Client: A lone tryptophan sits in a loop at this site on a nuclear transport factor 2 family protein.

The target is: MDFAARKQLDPARRLQMLEDAEEIRWMKAYYAQVCDDKFTKDHVARPQEEIDAAVRPMVERVFAEDAVWGGSPNGEPPIQGREAIFQRLRISTWTFAMHYYVNPVIEVDGDRAHARWMLWEPCTAVDTNTAMWMSAVSEDDYIRTPAGWRLKNYVVHYKFLTPFDRPWTHR

The starting nanobody is: QVQLVETGGGLVQPGGSLRLSCTASGFKFSIAPMTWYRQAPGKQRELVAVIYNDGSYTNYTDSVRGRFTISRDNTKNMVYLQMNSLKPEDTAVYYCNVMNSLSWGQGTQVTVSS

A model of the two together, with the target as the first chain:
Amino acid sequence: MDFAARKQLDPARRLQMLEDAEEIRWMKAYYAQVCDDKFTKDHVARPQEEIDAAVRPMVERVFAEDAVWGGSPNGEPPIQGREAIFQRLRISTWTFAMHYYVNPVIEVDGDRAHARWMLWEPCTAVDTNTAMWMSAVSEDDYIRTPAGWRLKNYVVHYKFLTPFDRPWTHR
Amino acid sequence: QVQLVETGGGLVQPGGSLRLSCTASGFKFSIAPMTWYRQAPGKQRELVAVIYNDGSYTNYTDSVRGRFTISRDNTKNMVYLQMNSLKPEDTAVYYCNVMNSLSWGQGTQVTVSS
Repeated sequence: MDFAARKQLDPARRLQMLEDAEEIRWMKAYYAQVCDDKFTKDHVARPQEEIDAAVRPMVERVFAEDAVWGGSPNGEPPIQGREAIFQRLRISTWTFAMHYYVNPVIEVDGDRAHARWMLWEPCTAVDTNTAMWMSAVSEDDYIRTPAGWRLKNYVVHYKFLTPFDRPWTHR
Repeated sequence: QVQLVETGGGLVQPGGSLRLSCTASGFKFSIAPMTWYRQAPGKQRELVAVIYNDGSYTNYTDSVRGRFTISRDNTKNMVYLQMNSLKPEDTAVYYCNVMNSLSWGQGTQVTVSS
């Protein structure tokens, strides 16, 4: 819905849409923060017990029970279900990563929402200990529940994943 | 130097079994999630299976689920792929790799023919 059309809604509906978008932004930021906090400043994964203690509450707050998490650059099949998502996210596929989800377009329609996020992610490769960087688009679907918004579908579409010293123009 | 050496391929009849092995060196294997990929002639390389660093989680592409089993031995820096109930469609060069890695070994040829 464009901004001109939004002016035609009553104030209570407009306020709800702003609060919905704010909750969705917060959920994505929370997801990113927990993922990034798996690593110390020395690019070493924290003890598994500490990772699990942070990841489990985030997965329960952010993801729907039947959520899908997908779009790995290596072709890994989408992961379905909150417990399976926890088991995937408790594992570190890098030795360092930062998730910059920026420039969201969030469209709320009643009890459903869609958001398109740009992802910029510096990361450190496990095998070579080399600097990598990635650019991607996250296409997310959300549902409203009695306990708040939940991420129902999370799919990442990669633009590139390359070494820092051989960027996307040399792949 | 990261090195990945795949072995155990060969010619087998449909319904047969093979066990692939991968020896890894040059990096800290015990913290690395590992994958098996395959590439059939004229096709893109596709993921077959993943196993996370401590072996606590595995996943498979749908076409092999229930027939293939990935495993690892962190004391030997080895990852394995047990392939049962093989079909002609499984014919490919099989590669192991660190998840999200851009480095590839030579692979091992698996041929399933009657």

Consultant: All structures and outcomes here come from computation, not measurement. Numbering is sequential along each chain, not an antibody scheme. Initially, CDR1 and CDR3 meet the target's Asp127 loop, while CDR2 faces its Glu76, Arg88 and Ile91. Each round swaps residues in the template, the best nanobody so far.

Client: Do phenylalanine 27 to isoleucine and glycine 55 to aspartate strengthen binding?

Consultant: Yes, predicted binding is stronger, and this becomes the template. CDR1's Ile27 only grazes target Asp127, where phenylalanine packed, and CDR2's position 55 still has no stable partner. The nanobody shifts: its Ala32, Pro33 and Tyr52 gain contacts as Val2 and Tyr37 lose some. That reseating may explain the gain.

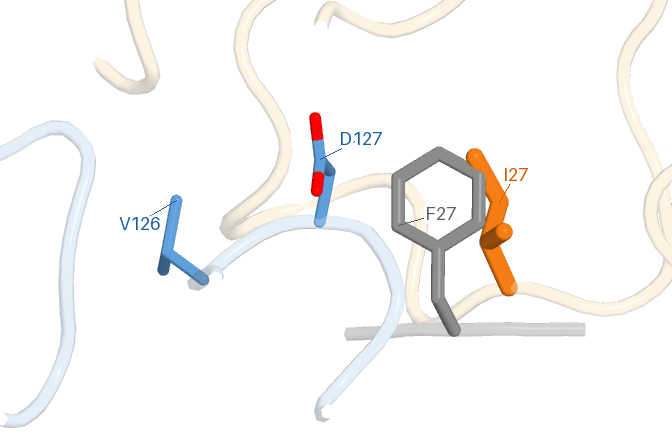
Phenylalanine 27 to isoleucine near target Val126 and Asp127, with the old side chain gray, the new orange and the target blue. The close-ups each come from a single predicted structure, whose polar contacts are dashed; a bond that most other predictions lack is treated as absent in the text.

Client: Do proline 33 to glycine, tyrosine 57 to leucine and asparagine 100 to serine compromise recognition?

Consultant: Yes, severely, in the model. Gly33 gives up packing against target Val126, Leu57 cannot hydrogen-bond to target Glu76, and Ser100 loses target Ala125 and Met132. The smaller side chains probably leave the interface underfilled.

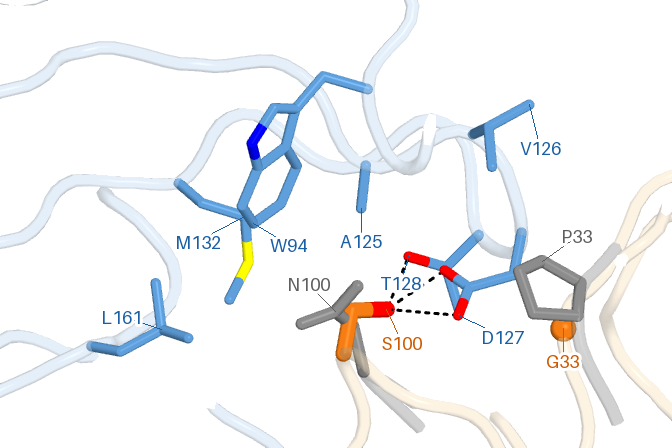
Asparagine 100 to serine and proline 33 to glycine, near target Val126, Asp127 and Met132.

Client: Any penalty from valine 98 to tyrosine and serine 101 to leucine?

Consultant: Yes, a large predicted penalty, with no reliable placement. In CDR3, Val98 rests against target Asp127 and Ser101 skims target Thr128, so bulkier replacements may crowd that loop.

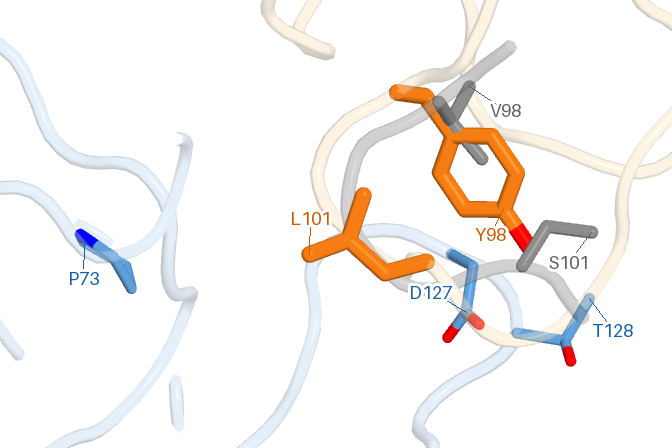
Valine 98 to tyrosine and serine 101 to leucine, near target Asp127 and Thr128.

Client: Is binding diminished by tyrosine 52 to valine, aspartate 54 to asparagine and tyrosine 57 to leucine?

Consultant: Yes, predicted binding falls sharply, and the pose is uncertain. Both CDR2 tyrosines hydrogen-bond to target Glu76, which neither valine nor leucine side chains can do.

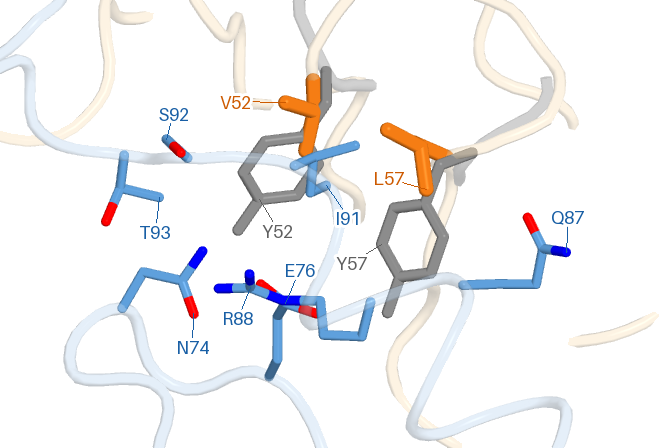
Tyrosine 52 to valine and tyrosine 57 to leucine, overlaid on the earlier pose near target Glu76 and Arg88.

Client: Do tyrosine 57 to phenylalanine, valine 98 to isoleucine and asparagine 100 to phenylalanine bring stronger binding?

Consultant: Yes, stronger binding is predicted, and all three enter the template. Phe100 keeps asparagine's packing partners and adds the target's Pro73, Thr93, Leu161 and that tryptophan, Trp94. A ring plausibly suits this largely nonpolar patch, though no swap is isolated. Phe57 trades its hydrogen bond to target Glu76 for contact with target Ile79, and Ile98 stays against target Asp127.

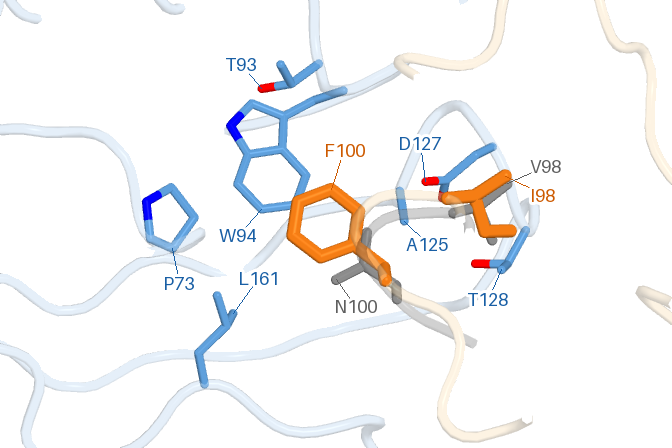
Asparagine 100 to phenylalanine and valine 98 to isoleucine, near target Trp94, Asp127 and Leu161.

Client: Does recognition suffer with isoleucine 31 to asparagine, aspartate 55 to glycine and leucine 102 to glutamate?

Consultant: No, modelled recognition improves, making this the template. Where leucine merely leaned on target Arg166, CDR3's Glu102 forms a salt bridge. Pairing opposite charges may outweigh Asn31's looser contact with target Val126. Position 55, glycine again, remains unengaged.

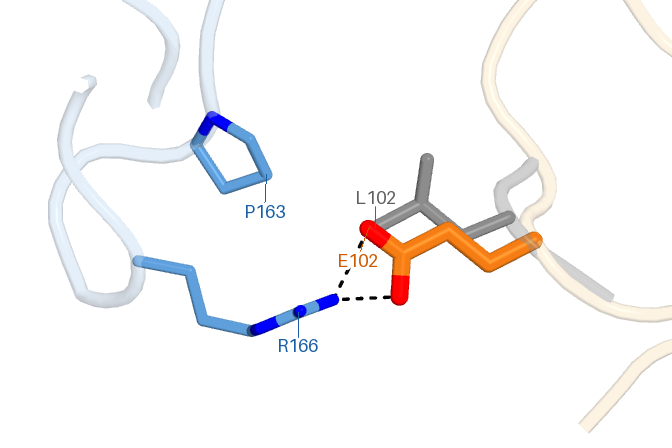
Leucine 102 to glutamate, near target Pro163 and Arg166.

Client: Any cost to proline 33 to serine, tyrosine 52 to histidine and asparagine 59 to glycine?

Consultant: Yes, a heavy predicted cost, and no convincing pose. The template's Pro33 touches target Val126, while its Tyr52 and Asn59 both hydrogen-bond to target Glu76, so several supports may fail together.

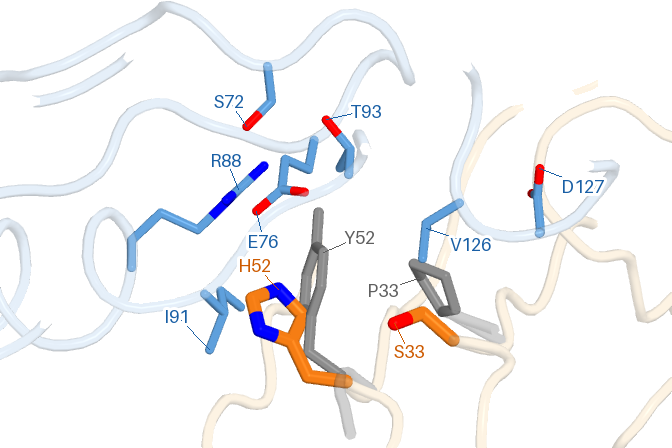
Tyrosine 52 to histidine and proline 33 to serine, overlaid on the earlier pose near target Glu76 and Val126.

Client: Is binding reduced with isoleucine 27 to tyrosine and tyrosine 52 to arginine?

Consultant: Yes, greatly, by prediction, leaving no trustworthy pose. Ile27 has little contact to lose, but Arg52 would put a positive charge beside target Arg88, which may repel it.

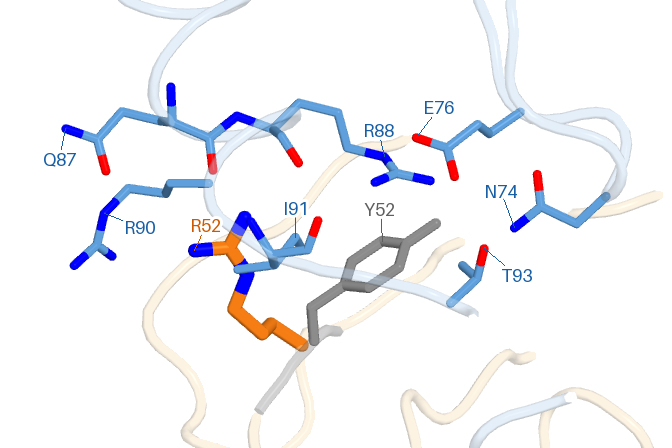
Tyrosine 52 to arginine, overlaid on the earlier pose near target Glu76 and Arg88.

Client: Do asparagine 59 to serine and isoleucine 98 to arginine tighten binding?

Consultant: No, computed binding is far weaker, with the placement unresolved. Serine may be too short for asparagine's hydrogen bonds to target Glu76 and the Pro77 backbone. Arginine, despite its complementary charge, may not fit beside target Asp127.

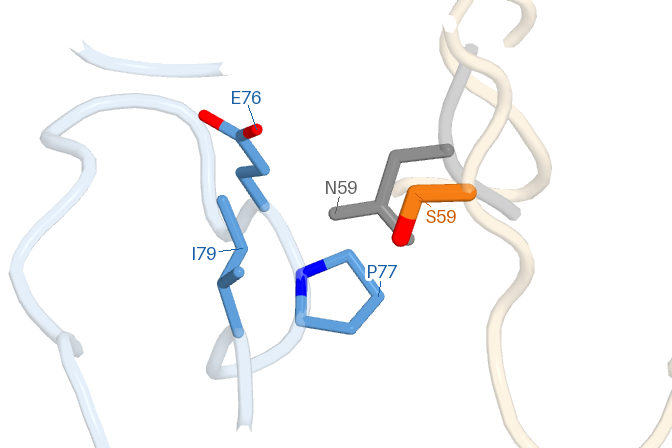
Asparagine 59 to serine, near target Glu76 and Pro77.

Client: Do alanine 32 to histidine, isoleucine 98 to histidine and serine 101 to threonine impair recognition?

Consultant: Yes, predicted recognition suffers badly, and no dependable pose emerges. The binder's Ala32 and Ile98 both sit against target Asp127, where two rings may lack room.

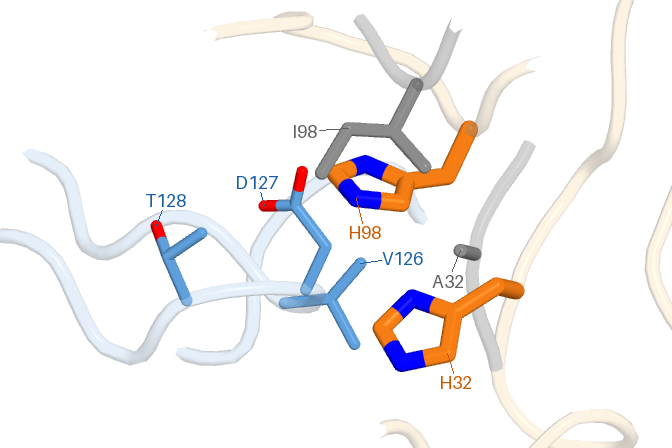
Alanine 32 to histidine and isoleucine 98 to histidine, near target Asp127.

Client: Any penalty from asparagine 31 to serine and tyrosine 52 to asparagine?

Consultant: Yes, a steep one is expected. Position 31 remains marginal, but the shorter Asn52 keeps only target Ile91, losing the hydrogen bonds to target Glu76 and Arg88. CDR3 also loses its backbone hydrogen bonds to target Asp127, suggesting the disturbance spreads.

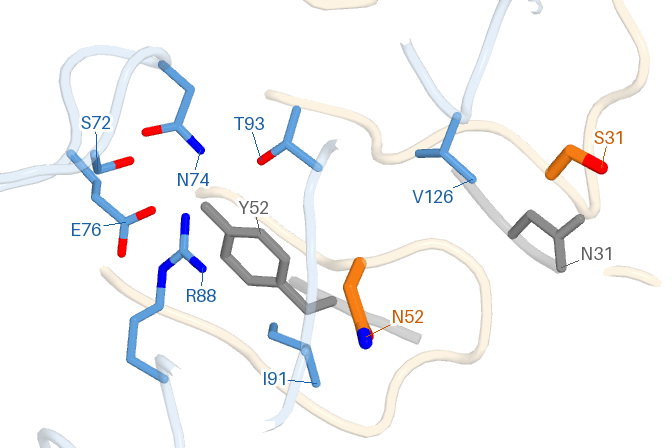
Tyrosine 52 to asparagine and asparagine 31 to serine, near target Glu76, Arg88 and Val126.

Client: Is binding diminished by isoleucine 98 to methionine and serine 101 to glutamate?

Consultant: No, predicted binding is about the same, so the template stays. Flexible, nonpolar Met98 meets target Asp127 as isoleucine does, and Glu101, like serine, only brushes that loop.

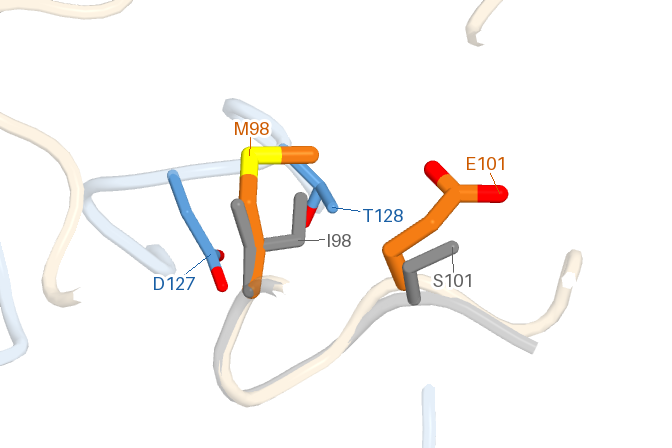
Isoleucine 98 to methionine and serine 101 to glutamate, near target Asp127 and Thr128.

Client: Do tyrosine 52 to histidine, asparagine 53 to threonine and phenylalanine 57 to valine strengthen binding?

Consultant: No, modelled binding weakens greatly. His52 loses the hydrogen bond to target Arg88, Thr53 has no lasting contact, and Val57 retains only target Ile91. A new salt bridge from binder Asp54 to target Arg90 apparently cannot compensate.

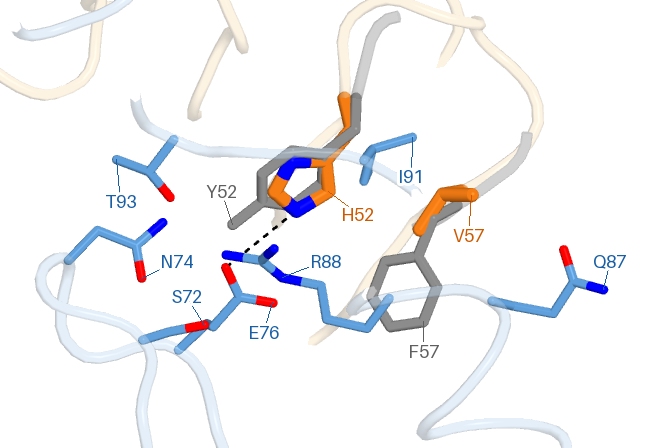
Tyrosine 52 to histidine and phenylalanine 57 to valine, near target Glu76, Arg88 and Ile91.

Client: Do asparagine 53 to methionine and phenylalanine 57 to glutamate compromise recognition?

Consultant: Yes, drastically, in a prediction with no settled pose. Asn53 hardly engages, but Phe57 covers target Ile79, Gln87, Arg88 and Ile91. A carboxylate probably suits those isoleucines poorly.

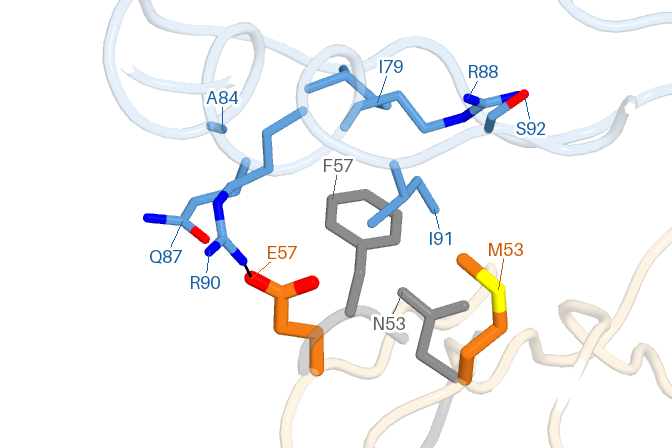
Phenylalanine 57 to glutamate and asparagine 53 to methionine, near target Ile79, Arg88 and Ile91.

Client: Any cost to isoleucine 27 to aspartate, tyrosine 52 to phenylalanine and serine 56 to glutamine?

Consultant: Yes, a large computed cost, with no credible placement. Phe52 lacks tyrosine's hydrogen-bonding hydroxyl, and Asp27 may repel target Asp127. The swaps' effects cannot be separated.

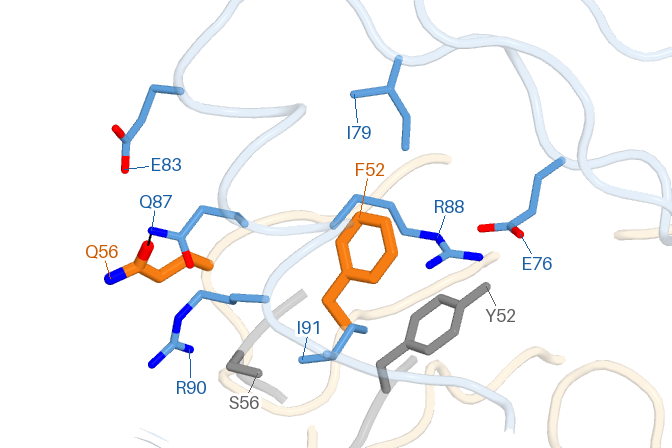
Tyrosine 52 to phenylalanine and serine 56 to glutamine, near target Glu76, Arg88 and Ile91.

Client: Is binding reduced with phenylalanine 100 to valine and glutamate 102 to glutamine?

Consultant: Yes, predicted binding is reduced. Small Val100 reaches only target Met132, and neutral Gln102 loses the salt bridge to target Arg166. Either loss could be responsible.

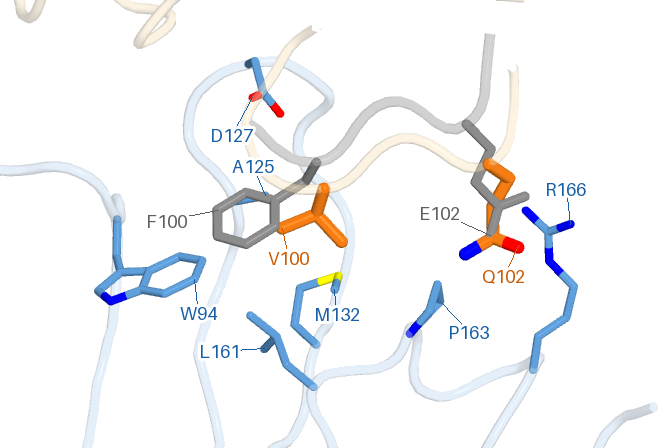
Phenylalanine 100 to valine and glutamate 102 to glutamine, near target Trp94, Met132 and Arg166.

Client: Which design is best overall?

Consultant: The template from round six, predicted to bind far better than the start, with a confidently modelled interface. It carries Ile27, Asn31, Phe57, Ile98, Phe100 and Glu102.

Its sequence is: QVQLVETGGGLVQPGGSLRLSCTASGIKFSNAPMTWYRQAPGKQRELVAVIYNDGSFTNYTDSVRGRFTISRDNTKNMVYLQMNSLKPEDTAVYYCNIMFSESWGQGTQVTVSS

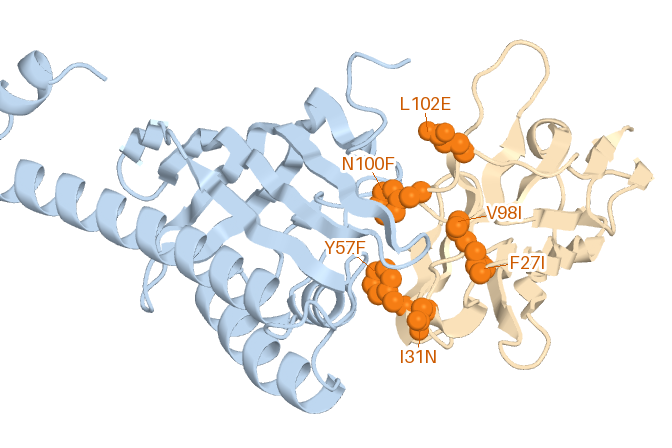
The final complex, with the target pale blue, the binder pale orange and side chains that differ from the start as orange spheres.

Client: What does this target want from a binder?

Consultant: Swaps come in groups, so individual preferences are inferred. In CDR2, the predictions favor Tyr52 hydrogen-bonding to target Glu76 and Arg88, an aromatic ring at 57 over the target's isoleucines, and Asn59's amide beside target Glu76. In CDR3, they favor a moderate nonpolar side chain at 98, phenylalanine at 100 against target Trp94 and Met132, and a negative charge at 102 facing target Arg166.

They disfavor shrinking 57 or 100, and crowding target Asp127 with rings or arginine at 98. Above all, every variant that replaces the binder's Tyr52 is predicted to fare far worse.